Q: A cysteine sits beside an arginine in a loop of human nucleoredoxin-like protein 2 (NXNL2), the target of this antibody Fv.

The target sequence: MVDILGERHLVTCKGATVEAEAALQNKVVALYFAAARCAPSRDFTPLLCDFYTALVAEARRPAPFEVVFVSADGSSQEMLDFMRELHGAWLALPFHDPYRHELRKRYNVTAIPKLVIVKQNGEVITNKGRKQIRERGLACFQDWVEAADIFQNFSV

The starting antibody: VH: QVQLVQSGAEVKKPGSSVKVSCKASGGTFSSYAISWVRQAPGQGLEWMGGIIPIFGTADYNQRFKGRVTITADESTSTAYMELSSLRSEDTAVYYCARDSEYYDYAFDIWGQGTLVTVSS VL: DIVMTQTPLSLSVTPGQPASISCRSSQSLLYSDGETYLHWYLQKPGQSPQLLIYEVSNRFSGVPDRFSGSGSGTDFTLKISRVEAEDVGVYYCMQSTEYPYTFGQGTKLEIK

The two are predicted to dock like this:
Amino acid sequence: MVDILGERHLVTCKGATVEAEAALQNKVVALYFAAARCAPSRDFTPLLCDFYTALVAEARRPAPFEVVFVSADGSSQEMLDFMRELHGAWLALPFHDPYRHELRKRYNVTAIPKLVIVKQNGEVITNKGRKQIRERGLACFQDWVEAADIFQNFSV
Amino acid sequence: QVQLVQSGAEVKKPGSSVKVSCKASGGTFSSYAISWVRQAPGQGLEWMGGIIPIFGTADYNQRFKGRVTITADESTSTAYMELSSLRSEDTAVYYCARDSEYYDYAFDIWGQGTLVTVSS
Amino acid sequence: DIVMTQTPLSLSVTPGQPASISCRSSQSLLYSDGETYLHWYLQKPGQSPQLLIYEVSNRFSGVPDRFSGSGSGTDFTLKISRVEAEDVGVYYCMQSTEYPYTFGQGTKLEIK
Repeated sequence: MVDILGERHLVTCKGATVEAEAALQNKVVALYFAAARCAPSRDFTPLLCDFYTALVAEARRPAPFEVVFVSADGSSQEMLDFMRELHGAWLALPFHDPYRHELRKRYNVTAIPKLVIVKQNGEVITNKGRKQIRERGLACFQDWVEAADIFQNFSV
Repeated sequence: QVQLVQSGAEVKKPGSSVKVSCKASGGTFSSYAISWVRQAPGQGLEWMGGIIPIFGTADYNQRFKGRVTITADESTSTAYMELSSLRSEDTAVYYCARDSEYYDYAFDIWGQGTLVTVSS
Repeated sequence: DIVMTQTPLSLSVTPGQPASISCRSSQSLLYSDGETYLHWYLQKPGQSPQLLIYEVSNRFSGVPDRFSGSGSGTDFTLKISRVEAEDVGVYYCMQSTEYPYTFGQGTKLEIK
């Protein structure tokens, strides 16, 4: 994740801080742009949570998949309340990290919720992750992992 | 049903400014980009810029050289476009349009348009 | 800026006959995600534009199946298999692959 998250820190819903590179290395990464006061975000977040849980949290062999929430909330408290209420056990950019705004520009996010699936180098696999999950469920992950360059890392 | 309702027609003198409003009703406002597109009489469409209200930041077409300011007010579900230093060639119908959550970067809902006439 | 060029600029068609409108871009509209952000709008007389086709070939909700879009890279086509009286207006292509978003100059469709 050198191109997009570098040496940044991410947070869990419980407030723990983790290094982005360590947490995201060798994984398919989903950038999730959303906000608590956005009704469509509140509608989609539980579906994303079910998707993540099936692949990662409740799987016997967890898939190489991680979600990074990029909040458009108005306060740190709104962001944390949203994560505690509806999110899965994934990660987020800290509320005070101004890089949230740079990521929205980089991935040309013009509406939320938005789920952008990226490779390790930050290159977009698809910006239609929300639509693909709704239409295909878990099956869409196979396409994402095939497009990602993680096989090379594993086989070495 | 989501609708975008714009303010009424305006007649302005060269060198002045105009501010057009675009009020959303019947749906979500803050999470979708609102763009402004103008159409001079008998001419095509020109994108001016847009804003995502929840982010509060706007992007602009550089052709307007800082003459356009786009803002949004979440509390009233209203977007605004202000064009300053008006010239006669700014006479046009000004539309607001919404970026759809399912049709990324396409405009699925348009306002009715606001005629701005610039004349001496 | 990406220049969008439409041909023809004007089209006169007998009801029930097909129509075809071409749109060319000055550079590829293929984005790094494998998608092509080329859209078609219809502006009927006295009305605001309305979305017809999004992302090259997908019909917007409520658009009759006689409308179809195709193309890739820099060359795109809108086809109407059987023109009806309600299809009169000006057709625009638009790219949203990069800022600023740009439109073709429009194609006016009339009934003979």

How should I read the effects of swapping the antibody's residues?

A: Every structure and every effect on binding is computed, reflecting a model's judgment of the interface rather than a measurement. Numbering is sequential along each chain. The starting antibody has no reliable placement on the target.

Q: What happens with heavy-chain serine 35 to histidine and glycine 50 to glutamate, plus light-chain tyrosine 101 to tryptophan?

A: This mutant ranks as poorly as the start, so it is dropped. The model still cannot place the antibody with confidence, leaving no contacts to interpret.

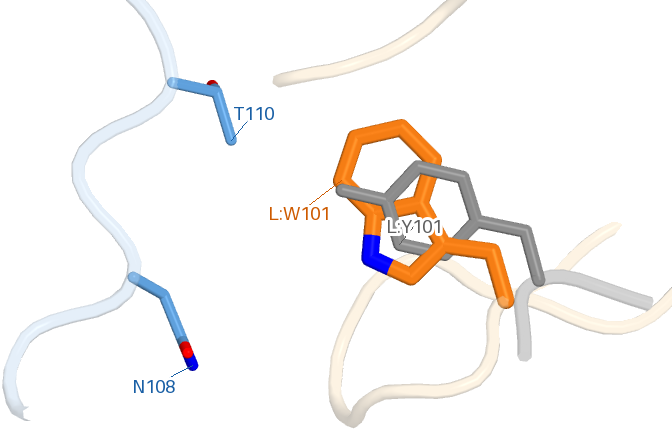
Light-chain tyrosine 101 to tryptophan, with the old side chain gray, the new one orange, and target Asn108 and Thr110 blue. The close-ups each come from a single predicted structure, whose polar contacts are dashed; some don't hold up in repeat predictions, and the text doesn't count them.

Q: And the same heavy-chain swaps with light-chain tyrosine 99 to tryptophan instead?

A: It is no more likely to bind, by the model. Its position remains uncertain, and the starting design stays.

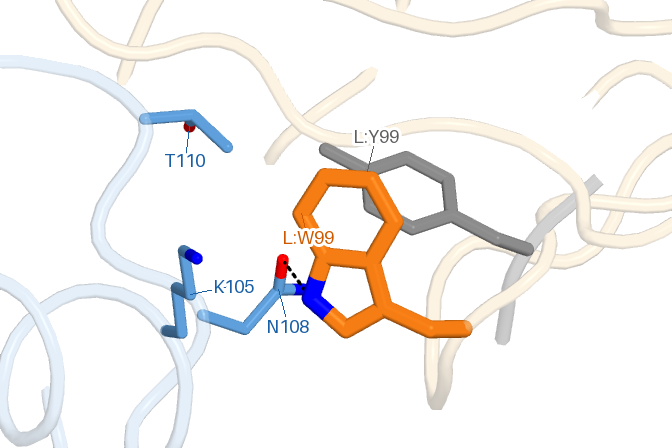
Light-chain tyrosine 99 to tryptophan, with target Lys105, Asn108 and Thr110.

Q: What about heavy-chain serine 31 to glutamine and alanine 33 to asparagine?

A: The pair is predicted to be neutral and is not kept. These larger amide side chains in CDR-H1 leave the antibody without a settled position.

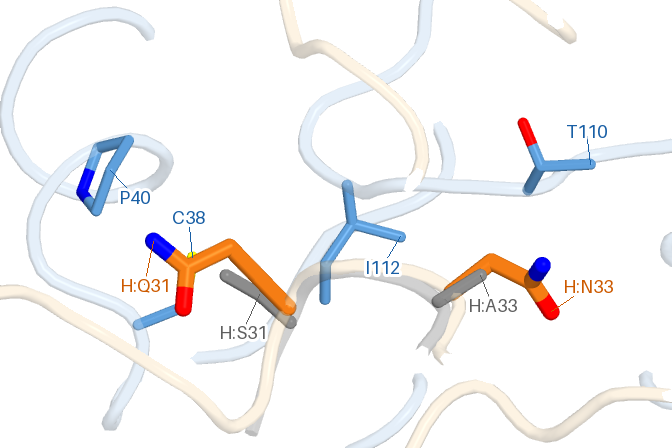
Heavy-chain serine 31 to glutamine and alanine 33 to asparagine, with target Cys38, Pro40, Thr110 and Ile112.

Q: Suppose heavy-chain serine 35 to histidine, glycine 50 to glutamate and tyrosine 105 to tryptophan come with light-chain tyrosine 101 to tryptophan?

A: That is a large predicted gain, and it becomes the best design so far. The antibody now has a defined position. Heavy-chain Trp105, in CDR-H3, lies against target Asn108 and Thr110, hydrogen bonding to the Asn108 backbone and to Thr110. Heavy-chain Glu50 only grazes target Thr110, while heavy-chain His35 and light-chain Trp101 make no consistent contact.

Only heavy-chain Trp105 separates this from the first mutant, so it earns the credit in this background. Its broad indole ring, with a hydrogen-bond donor, probably fits this target loop better than tyrosine does. Whether it needs the other swaps is unresolved.

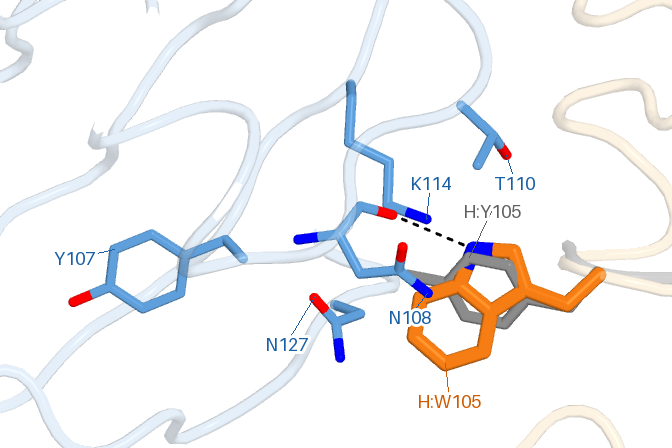
Heavy-chain tyrosine 105 to tryptophan, with target Tyr107, Asn108, Thr110, Lys114 and Asn127.

Q: From there, what about heavy-chain glutamate 50 to valine, with light-chain tyrosine 99 to tryptophan and tryptophan 101 back to tyrosine?

A: It ranks slightly better and is carried forward. Heavy-chain Val50 loses the faint touch on target Thr110. In CDR-L3, light-chain Trp99 only skims target Asn108 and Thr110, whereas the tyrosine hydrogen bonds to Asn108. Light-chain Tyr101 brushes that asparagine, and heavy-chain Ser31 shifts from target Cys38 to Pro40. These contacts do not explain the small gain.

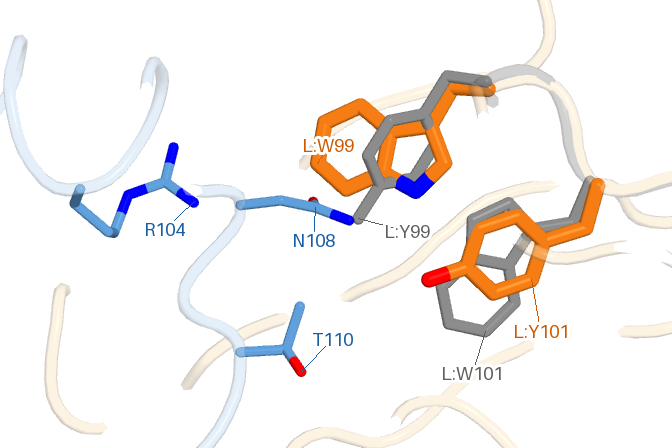
Light-chain tyrosine 99 to tryptophan and tryptophan 101 to tyrosine, with target Arg104, Asn108 and Thr110.

Q: How do heavy-chain tyrosine 32 to serine, serine 100 to leucine and glutamate 101 to tyrosine fare?

A: They bring a large predicted loss and are discarded. Before the swaps, heavy-chain Glu101 forms a salt bridge with target Arg130, and heavy-chain Tyr32 and Ser100 lightly touch target Ala111. Afterwards, the antibody cannot be placed reliably. Losing the charge, removing the CDR-H1 ring or crowding CDR-H3 could each be responsible.

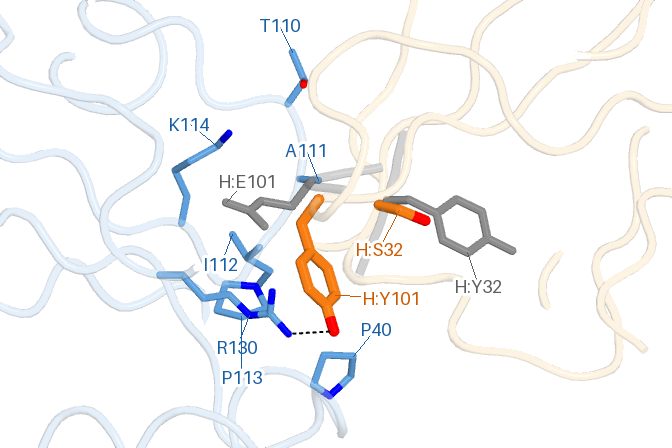
Heavy-chain glutamate 101 to tyrosine and tyrosine 32 to serine, with target residues including Thr110, Ala111 and Arg130.

Q: What about heavy-chain valine 50 to glutamate, tyrosine 102 to glutamate and tyrosine 103 to serine, with light-chain tryptophan 99 to tyrosine?

A: This mutant is more likely to bind, by the model, and becomes the best design so far. Light-chain Tyr99 rests against target Asn108, and heavy-chain Glu50 again grazes target Thr110. Heavy-chain Tyr32 and Ile54 gain contact with target Ala111 and Cys38, respectively.

Heavy-chain position 103 stays off the target, while positions 101 and 102 both let go of target Arg130. That salt bridge therefore seems dispensable here, though no single swap can claim the gain.

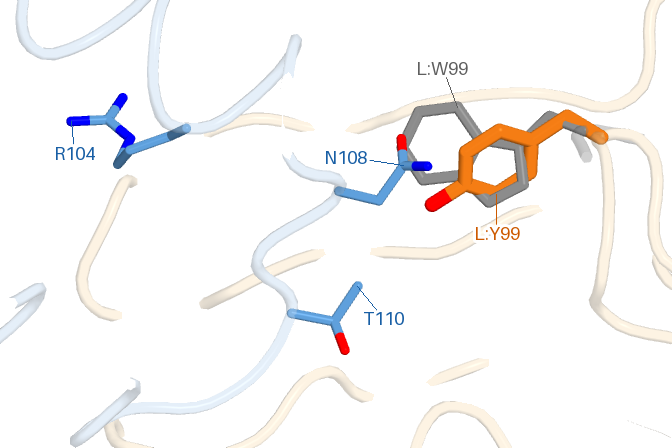
Light-chain tryptophan 99 to tyrosine, with target Arg104, Asn108 and Thr110.

Q: And heavy-chain serine 103 to glycine with light-chain tyrosine 99 to tryptophan?

A: The pair is predicted to be beneficial, and both are kept. Light-chain Trp99 retains the contact with target Asn108, adds a hydrogen bond to it and reaches target Lys105. Light-chain Tyr101 also hydrogen bonds to that asparagine. Heavy-chain Phe55 meets target Phe33, and heavy-chain Asp59 forms a salt bridge with target Arg104, although contacts with target Pro40 and Cys38 go.

Heavy-chain Gly103, like the serine, has no stable contact, but its flexibility may help CDR-H3 settle. Since gains accompany swaps in both directions at light-chain position 99, the better ring there may depend on its surroundings.

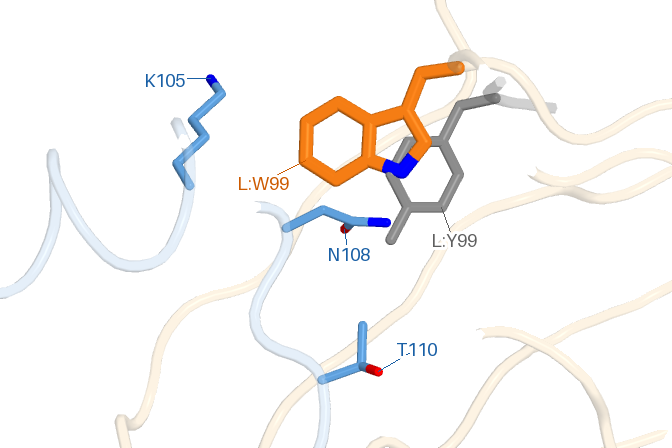
Light-chain tyrosine 99 to tryptophan, with target Lys105, Asn108 and Thr110.

Q: What do heavy-chain phenylalanine 55 to tryptophan and glutamate 101 to proline do?

A: The mutant ranks about the same and is set aside. In CDR-H2, the larger ring additionally reaches target Ser71, Arg100 and His101. However, heavy-chain Ile54 loses target Ala35 and Ile112, and heavy-chain Thr57 loses its hydrogen bond to target Arg104, so the changes may cancel. Heavy-chain position 101 has no lasting contact either way.

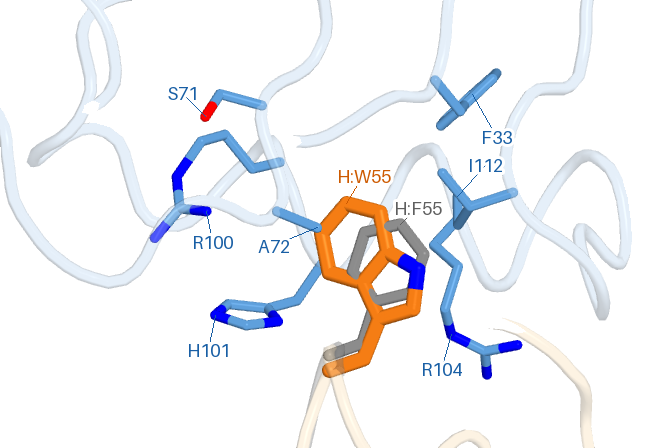
Heavy-chain phenylalanine 55 to tryptophan, with target residues including Phe33, Ser71, Arg100 and His101.

Q: What if heavy-chain phenylalanine 55 to tryptophan comes with light-chain glutamate 98 to glutamine?

A: That is predicted to be roughly neutral, so neither stays. The tryptophan picks up target Val70, Ser71 and Arg100 but leaves Ile112. Heavy-chain Ile52 and Ile54 lose target Thr110 and Ala35, respectively, again suggesting a cost to the ring's neighbors. Neither residue at light-chain position 98 engages the target.

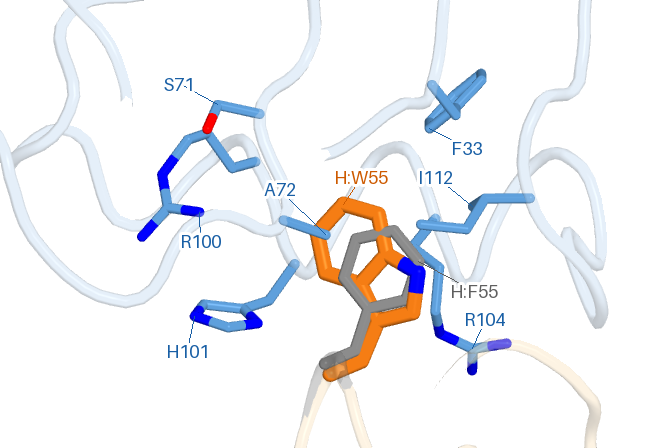
Heavy-chain phenylalanine 55 to tryptophan, with target residues including Phe33, Ala72, Arg104 and Ile112.

Q: How about heavy-chain threonine 57 to glutamine and light-chain glutamate 35 to glutamine?

A: There is little predicted change, and the best design so far stands. Heavy-chain position 57 trades a hydrogen bond to target Arg104 for one to His101. Light-chain position 35 lies against target Lys128 with or without its charge. Heavy-chain Asp59 gains a salt bridge to target Lys105, perhaps offset by lost CDR-H2 contacts with target Ala35 and Phe33.

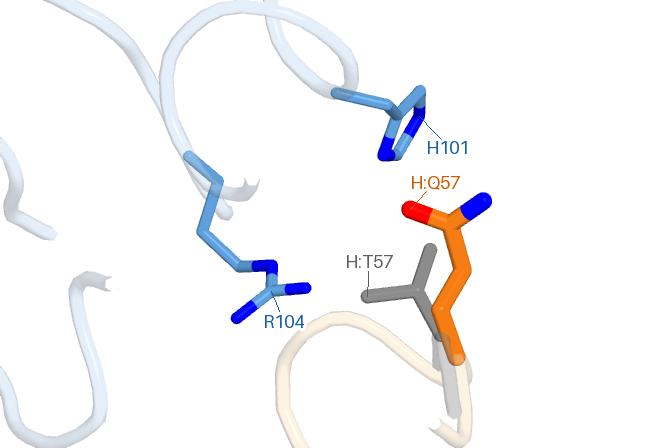
Heavy-chain threonine 57 to glutamine, with target His101 and Arg104.

Q: What comes of heavy-chain isoleucine 52 to leucine, isoleucine 54 to valine and phenylalanine 55 to tryptophan?

A: Together they give a predicted gain and are carried forward. Heavy-chain Trp55 keeps the old contacts with target Phe33, Ala72 and Arg104, exchanges Ile112 for Val70, Ser71 and Arg100, and hydrogen bonds to His101. Heavy-chain Val54 trades target Ala35 for Cys38, keeps Ala72 and Ile112, and makes a backbone hydrogen bond to Arg37. Heavy-chain Leu52 holds target Thr110 but releases Arg104. Elsewhere, heavy-chain Thr28 reaches target Pro40, and heavy-chain Asp59 pairs with target Lys105.

The same tryptophan brings no clear benefit in the mutants retaining both isoleucines, so reshaped neighbors plausibly make room for it.

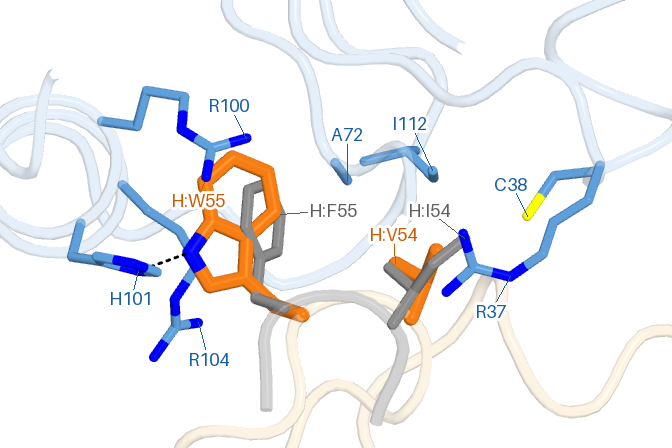
Heavy-chain phenylalanine 55 to tryptophan and isoleucine 54 to valine, with target residues including Arg37, Cys38, Ala72 and His101.

Q: And heavy-chain tyrosine 32 to lysine, with light-chain aspartate 33 to leucine and tyrosine 101 to histidine?

A: This mutant is about as likely to bind, by the model, and is not kept. Light-chain Leu33 gives up target Val124 and a hydrogen bond to Asn127, merely brushing Ile125. Light-chain His101 loses the hydrogen bond to target Asn108, and heavy-chain Lys32 has a looser touch on target Ala111. New contacts may compensate: heavy-chain Ser31 meets target Cys38 and Ile112, and heavy-chain Thr57 makes a backbone hydrogen bond to target Arg104.

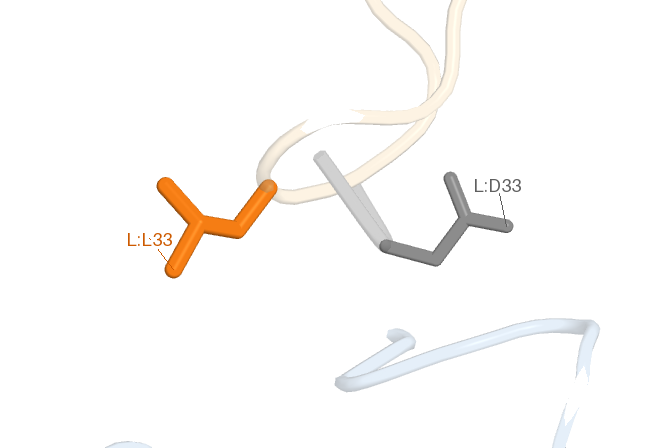
Light-chain aspartate 33 to leucine, with the old binder overlaid on the new pose and no target residue near enough to draw.

Q: What about heavy-chain tryptophan 55 to asparagine and light-chain tyrosine 31 to phenylalanine?

A: The pair is predicted to be slightly deleterious and is dropped. Heavy-chain Asn55 retains only target Arg104, and heavy-chain Glu50 loses its salt bridge to that arginine. Light-chain Phe31 sits more fully against target Val124 than the tyrosine does. Losing the broad indole surface probably outweighs that, though the swaps are not separated.

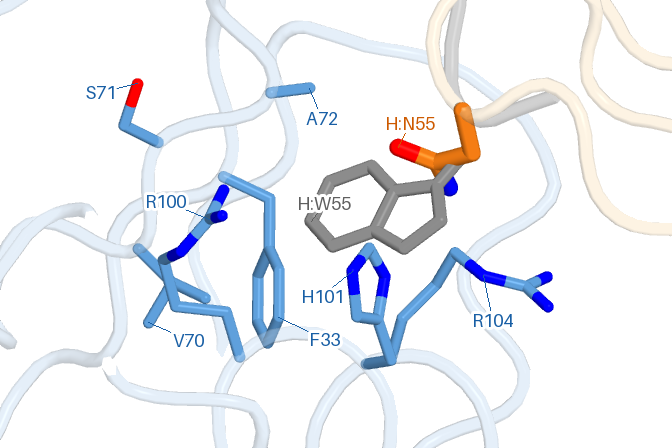
Heavy-chain tryptophan 55 to asparagine, with target Phe33, Val70, Ser71, Ala72, Arg100, His101 and Arg104.

Q: Which design comes out best overall?

A: The mutant that introduces heavy-chain Leu52, Val54 and Trp55 together. It also carries heavy-chain His35, Glu50, Glu102, Gly103 and Trp105, and light-chain Trp99. It ranks far better than the start, with a confidently predicted interface.

Its sequence: VH: QVQLVQSGAEVKKPGSSVKVSCKASGGTFSSYAIHWVRQAPGQGLEWMGEILPVWGTADYNQRFKGRVTITADESTSTAYMELSSLRSEDTAVYYCARDSEEGDWAFDIWGQGTLVTVSS VL: DIVMTQTPLSLSVTPGQPASISCRSSQSLLYSDGETYLHWYLQKPGQSPQLLIYEVSNRFSGVPDRFSGSGSGTDFTLKISRVEAEDVGVYYCMQSTEWPYTFGQGTKLEIK

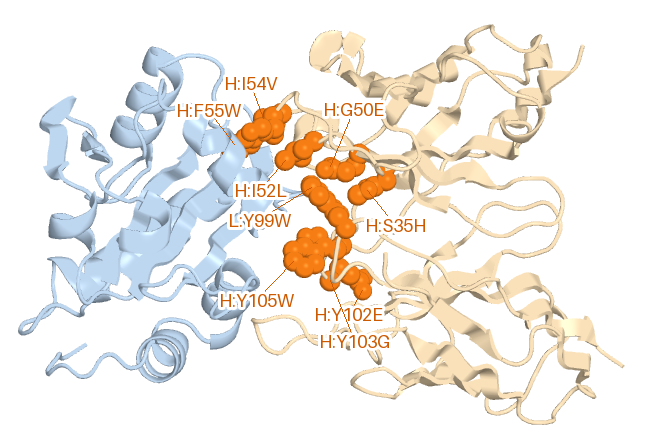
The whole final complex, with the target pale blue, the binder pale orange and side chains that differ from the start as orange spheres.

Q: So what does this target want from a binder?

A: Most clearly, the predictions favor tryptophan at heavy-chain position 105, against target Asn108 and Thr110. Light-chain aromatics at 99 and 101 also meet that asparagine, while heavy-chain Ser31 and Ala33 pair backbone to backbone with target Ile112 and Thr110. The patch around target Phe33 and Ala72 suits a large aromatic at heavy-chain position 55, preferably tryptophan accompanied by Leu52 and Val54.

Acidic side chains match the target's basic ones in the favored design. Heavy-chain Glu50 and Asp59 meet target Arg104, heavy-chain Glu74 meets target Arg37, and heavy-chain Asp104 and light-chain Glu55 meet target Lys128.

The predictions argue strongly against replacing heavy-chain Tyr32 with serine while adding bulk at heavy-chain positions 100 and 101, and tentatively against a small polar residue at heavy-chain position 55. They also give little reward for a bigger side chain whose new contacts cost its neighbors theirs.